# A minibinder at the strand edge of LptC

An arginine on an exposed strand distinguished this site on LptC, the periplasmic protein of the LPS export ABC transporter, from Cyanophyceae. Its backbone paired with a strand of a 63-residue minibinder, while its side chain formed a salt bridge with a binder glutamate.

Target sequence: MKNTGKFFGGRFLLGTIMLSSITGCELQDQIRLLMPQPKIEITMEVRSTKPGHYTLSGYTNLPDQTHLTVQAVRSLQVNAASGVLNNQPIRSVLSQRQVQVKHGQWQTEMNLHQALPNGRSIEAWQSNAVQATMVPSDQVQFVATTEPQNRAIELQPNATVKTQFASDGRVFLRVEHSIALAPPTVRSKTVTR

Starting binder: QRKLIFRIIFEAGGGLSIPFEIEAESEEEAEKIAKQIFSLLRSAAFEDSDDDSDKFRVELRRR

Here is the predicted structure of the unmutated complex.
Amino acid sequence: MKNTGKFFGGRFLLGTIMLSSITGCELQDQIRLLMPQPKIEITMEVRSTKPGHYTLSGYTNLPDQTHLTVQAVRSLQVNAASGVLNNQPIRSVLSQRQVQVKHGQWQTEMNLHQALPNGRSIEAWQSNAVQATMVPSDQVQFVATTEPQNRAIELQPNATVKTQFASDGRVFLRVEHSIALAPPTVRSKTVTR
Amino acid sequence: QRKLIFRIIFEAGGGLSIPFEIEAESEEEAEKIAKQIFSLLRSAAFEDSDDDSDKFRVELRRR
């Protein structure tokens, strides 16, 4: 826990001791040294509610009102690429939401599809030109990222949450969850021409 | 050798908009990649409506 004043649900047994010694700066330093440094946790659970519709949720010990950007992403690979496109990762952002942590939790809902008039659903990248030139991954990756407003951060040793560094030294936190999901089948309305 | 994430939006005539994300080291590199993707997509479209109104824009995305 990088900042005890920022974690309102982080009252520990030691917090009671801290109330009794509000005037002691050295005591506060000793209490801080005695408390285990809370490790940042962000979890992600993905649940399908119906085809193309997902509820994403998780628990976190980040402060309430922390903003998360949540995306659903499908990677695309250019067929027979050369030049700068060789092995260039291209990602289709199927959905993006902004959410806030509330009571140690976060939740959002995503629709990965656009409905066609004939009742079929597609993903936004599924134009004829893209489908002719790019191969989609068979997975969708759900990604939640945040820039914590506080300084030093320690992460859980498991690899659920990872750090990314910006050029200015800011730290972004990232959690990912992938599912196997084929893109919707789009009957090629191959142009008769 | 840092990679940044850029959002590339291809806007075809008639209001069609197709968003992608790519990685590049600079805005100049991202523009070059976007131009090549755009060229690929235009040559794969069998028809073009209006053509000269097709365009793209590149935005730096930070997370």

All structures and binding effects described here were computed, and none was measured. Near that arginine, target Arg91, the binder's second strand and helix lay against target Leu76, Leu85 and Ile90. Each mutant was made from, and compared with, the best binder so far, called the working design.

## The paired strand and its neighbouring helix

The first mutant was Glu21Arg/Lys32Ala. Binder Glu21 had paired with the backbone of target Arg91, hydrogen-bonded to Gln71 and touched Val93, while Lys32, on the helix, had no lasting partner. Predicted binding was greatly reduced, and the binder could not be placed reliably. Repulsion between the new arginine and target Arg91 is plausible, though neither change was tested alone.

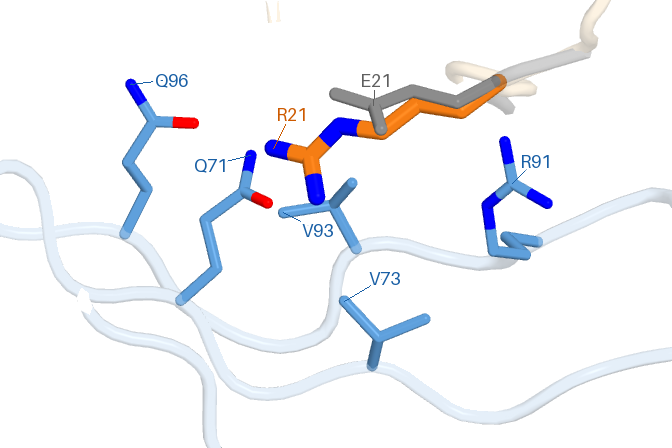
Glu21Arg is overlaid on the earlier pose, with the old side chain gray, the new one orange, and target residues including Gln71, Arg91 and Val93 blue. Here and below, any dashes link polar atoms that lie close in one sampled model; the description keeps to bonds found in a majority of the models.

Phe20Tyr added a hydroxyl to a second-strand ring that rested on target Leu76 and Ile90. Predicted affinity was far lower, again without a dependable binding arrangement. This greasy patch probably could not accommodate the hydroxyl or repay the cost of stripping its water.

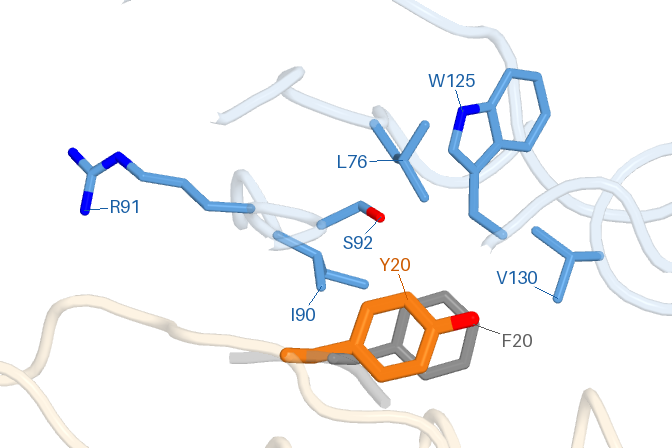
Phe20Tyr is shown with target Leu76, Ile90, Trp125 and Val130.

On the helix, Gln36Asn shortened a side chain that lay against target Val84 and Leu85. The change was predicted to weaken binding. Asn36 held no steady contact, and binder Ile37 lost target Leu85, suggesting that glutamine's extra carbon helped the helix reach this loop.

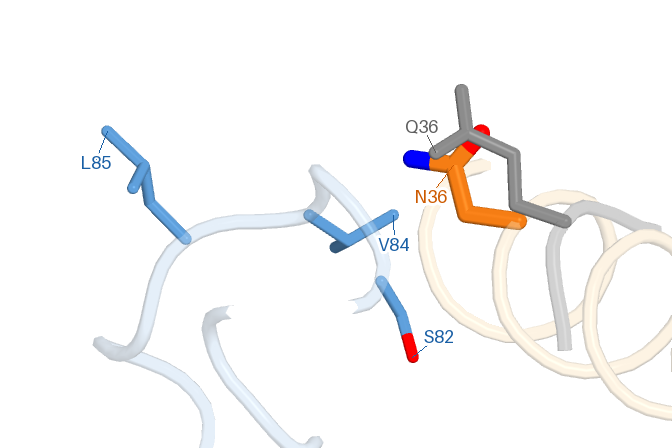
Gln36Asn appears beside target Ser82, Val84 and Leu85.

## Along the binder's sheet

Ala12Met enlarged a first-strand residue that had no regular contact with LptC. The mutant was predicted to bind better and became the working design. Met12 found no partner either, but binder Phe20 gained contact with target Ser92 and Val130, so the benefit may have been indirect.

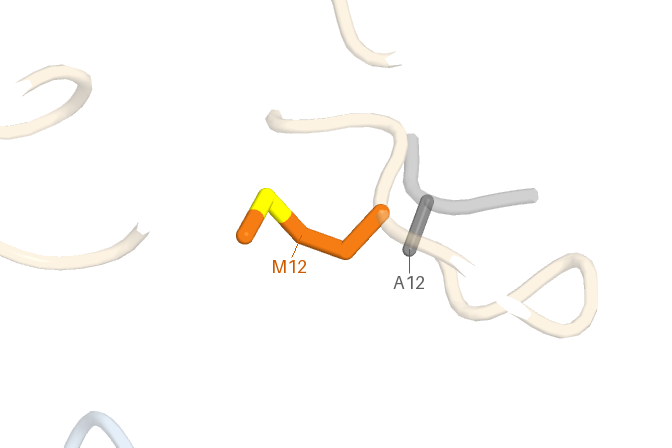
Ala12Met is shown with no target residue near enough to draw.

In the same strand, Leu4Lys replaced a leucine that touched target Ser167. It scored below the working design. Lysine kept that contact, binder Arg62 gained a backbone hydrogen bond to target Arg170, and binder Ile33 lost target Val84. These shifts offered no clear explanation.

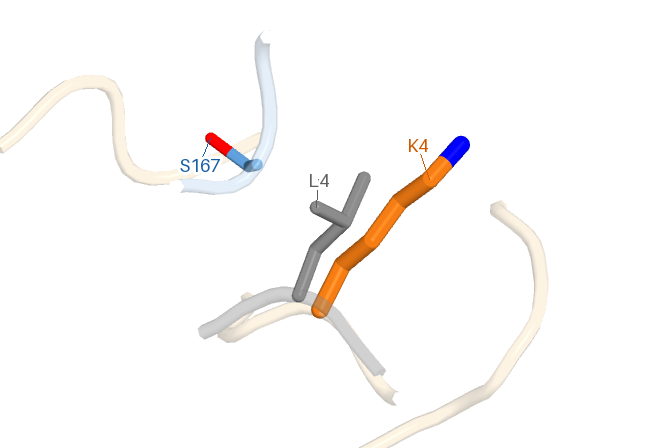
Leu4Lys is drawn next to target Ser167.

Leu16Arg/Pro19Leu/Ser39Asp altered the second strand and the helix. Leu16 had grazed target Ser127, Pro19 had grazed target Ser92 and Val93, and Ser39 had no steady partner. Predicted binding was improved, and all three changes were carried forward.

Arg16 hydrogen-bonded to the backbone of target Ala124, while Leu19 lay against target Val93 and paired with its backbone. Binder Ile18, Phe20 and Asp51 gained target Trp125, Met134 and Ser127, respectively, although some packing against target Arg91 and Val84 was lost. Proline lacks a backbone NH, so replacing it plausibly extended the strand pairing, but no change could be credited individually.

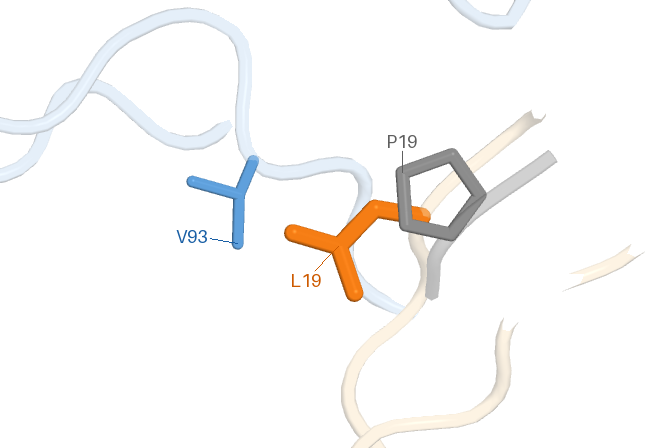
Pro19Leu is shown alongside target Val93.

## The helix face and the chain ends

Ile37Leu moved the branch point of a helix side chain that contacted target Leu85 and Ile90. Predicted binding was essentially unchanged, and the change was not kept. Leucine retained both partners and added target Met134, so either hydrophobic shape seemed to fit.

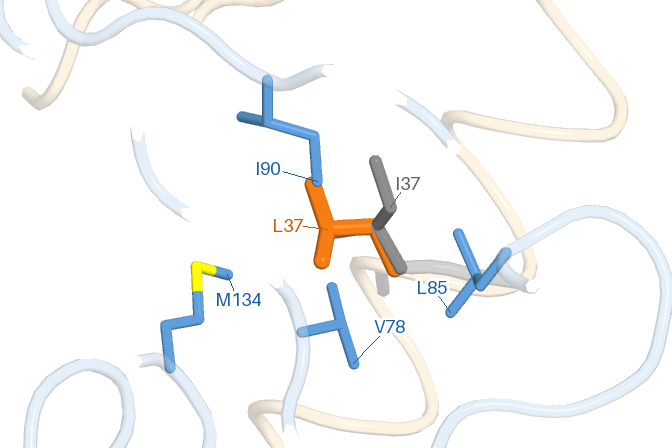
Ile37Leu sits among target Val78, Leu85, Ile90 and Met134.

Arg2Pro/Glu21Gln/Ile37Leu combined that change with others at Arg2, which touched target Phe165, and Glu21, the partner of target Gln71, Arg91 and Val93. The mutant scored about level with the working design and was set aside. Pro2 and Gln21 preserved those contacts, suggesting that neither original charge was essential. Leu37 held only target Ile90, target Met134 traded binder Phe20 for Leu41, and binder Asp51 lost some contacts.

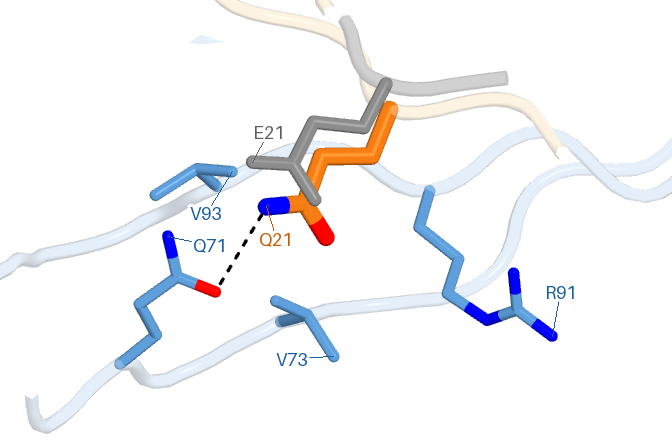
Glu21Gln is shown with target Gln71, Val73, Arg91 and Val93.

Gln1Asn shortened the binder's first residue, which had no persistent partner. Predicted affinity stayed about the same, and Gln1 remained. Asparagine likewise made no steady contact.

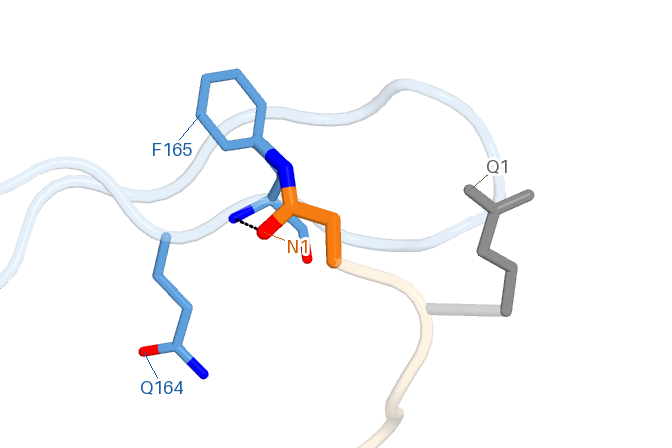
Gln1Asn appears near target Gln164 and Phe165, with the old binder overlaid on the new pose.

At the other end, Arg63Gly removed a side chain that leaned on target Phe172. The mutant was predicted to bind about equally well and was not adopted. Gly63 made a backbone hydrogen bond to target Thr145, perhaps offsetting the lost packing.

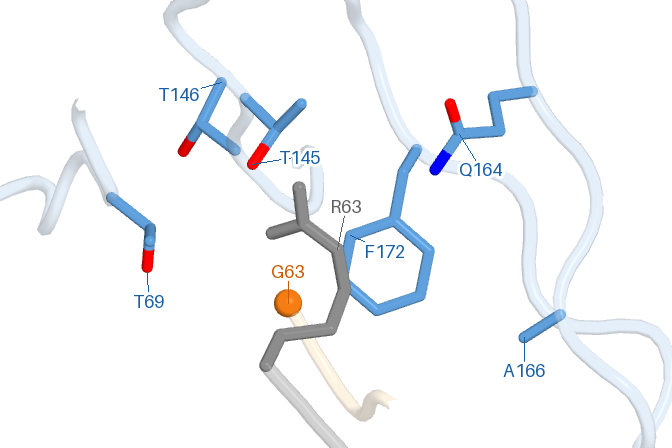
Arg63Gly is drawn with target residues including Thr145 and Phe172.

## The helix and the binder's loops

Leu41Ile/Asp51Pro/Arg61Leu changed one helix and two loop positions. Leu41 had touched target Ala129 and Val130, and Arg61 had hydrogen-bonded to target Gln71. Asp51 had lain against target Ser127 and Asn128, bonding to the backbone of Asn128 and Ala129. Together the changes were predicted to weaken binding.

Ile41 shifted to target Val130 and Met134, while Pro51 and Leu61 had no steady partners. Binder Leu4, Arg16 and Ile18 also lost contacts. The missing hydrogen bonds were a likely cause, since aspartate suits the free NH groups at the start of a helix, and neither proline nor leucine has a polar side chain.

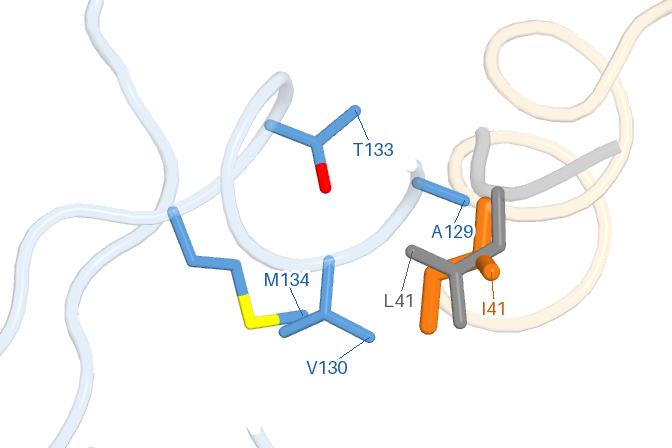
Leu41Ile faces target Ala129, Val130, Thr133 and Met134.

Glu28Ala removed a helix charge that had no stable contact with LptC. Predicted binding hardly moved, and the working design stood. Alanine also stayed clear of the target.

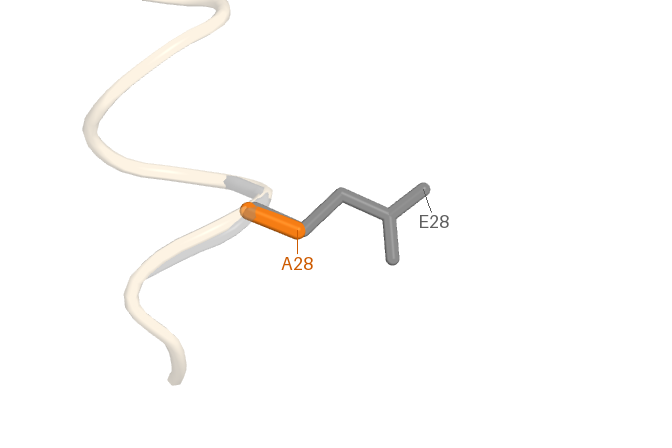
Glu28Ala is shown without target residues, none being close enough to draw.

Glu21Gln/Leu41Ile/Arg63Gly regrouped earlier changes, at residues that had met the target's paired strand, Ala129 and Val130, and Phe172, respectively. It scored about the same as the working design and was not retained. Gln21 kept the strand contacts, Ile41 met target Val130 and Met134, and Gly63 only brushed the target. Binder Phe20 lost target Met134, while binder Asp51 gained a hydrogen bond to target Ser127. The tolerance of Ile41 here pointed to Asp51Pro, Arg61Leu or both as the source of the earlier loss.

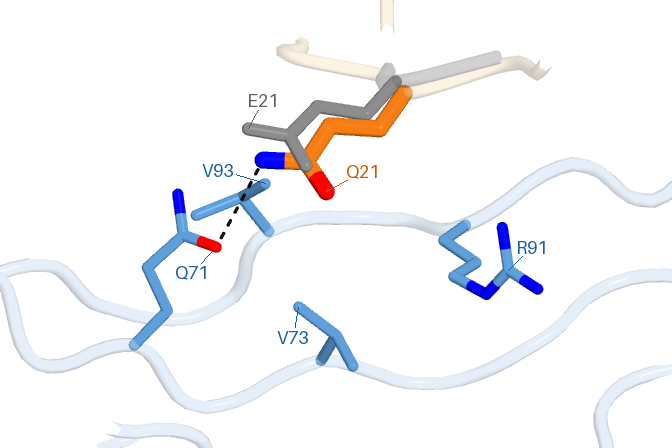
Glu21Gln lies beside target Gln71, Val73, Arg91 and Val93.

Glu21Gln/Asp52Tyr paired the same change opposite target Arg91 with one at a loop aspartate that had no steady partner. Predicted affinity was higher, and this became the working design. Gln21 preserved glutamate's contacts, Tyr52 made no lasting ones, and binder Met12 now reached target Ser127. Glu21Gln had appeared in neutral mutants, hinting at a role for Tyr52, but neither change was isolated and the contacts did not settle the cause.

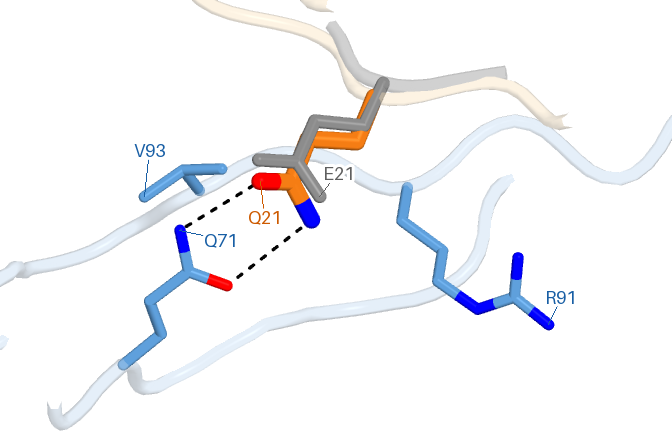
Glu21Gln is drawn with target Gln71, Arg91 and Val93.

In Lys3Ser/Arg16Ile/Leu40Asp, the old lysine had skimmed target Phe165, the arginine had bonded to the backbone of target Ala124, and the leucine had rested on target Val78 and Thr133. The mutant was predicted to bind far worse and was dropped. Ser3 still skimmed Phe165, Ile16 lost the hydrogen bond, and Asp40 bonded to target Ser82 instead of its former partners. Despite gains at binder Phe20 and Asp51, binder Met12 and Ile37 lost contacts. Placing a charge on the helix's hydrophobic face was probably costly, though losing Arg16 may also have mattered.

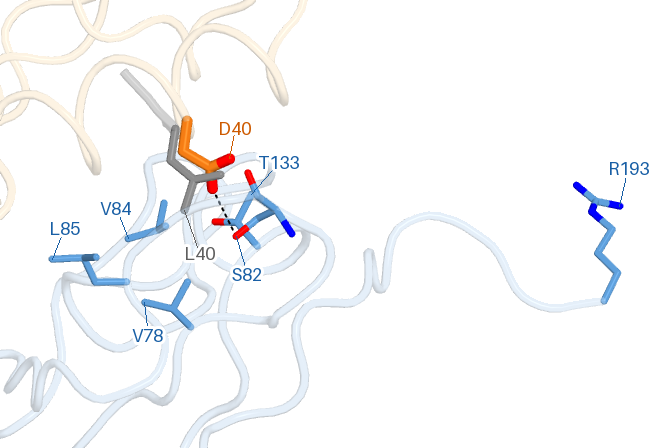
Leu40Asp is shown with target residues including Val78, Ser82 and Thr133.

## The interface as a whole

The best design carried Ala12Met/Leu16Arg/Pro19Leu/Glu21Gln/Ser39Asp/Asp52Tyr. It was predicted to bind far better than the starting binder, with a confidently modelled interface.

Final binder: QRKLIFRIIFEMGGGRSILFQIEAESEEEAEKIAKQIFDLLRSAAFEDSDDYSDKFRVELRRR

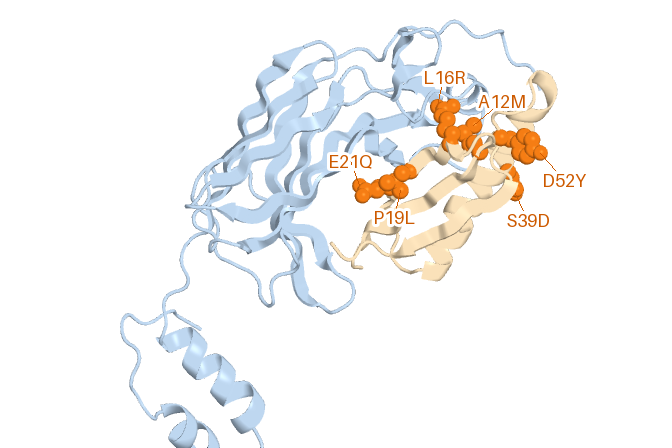
The final complex is shown with the target pale blue, the binder pale orange, and side chains that differ from the start as orange spheres.

The predictions favored a binder strand whose backbone paired with target Val93 and Arg91 through positions 19 and 21, with leucine at 19, glutamate or glutamine at 21, and Glu23 bridging to target Arg91. Beside it, they favored a hydrophobic face of Phe20, Leu40, and leucine or isoleucine at 37 and 41, with Gln36 reaching the target loop. At the rim, the preferred binder kept Leu4, Met12, Asp51 and Tyr52, with hydrogen-bonding arginines at 16 and 61.

Single changes argued against a hydroxyl on the ring at 20, a shorter amide at 36 and lysine at 4. Combined changes argued, less specifically, against positive charge at 21, an acid at 40, and nonpolar replacements at 16, 51 and 61.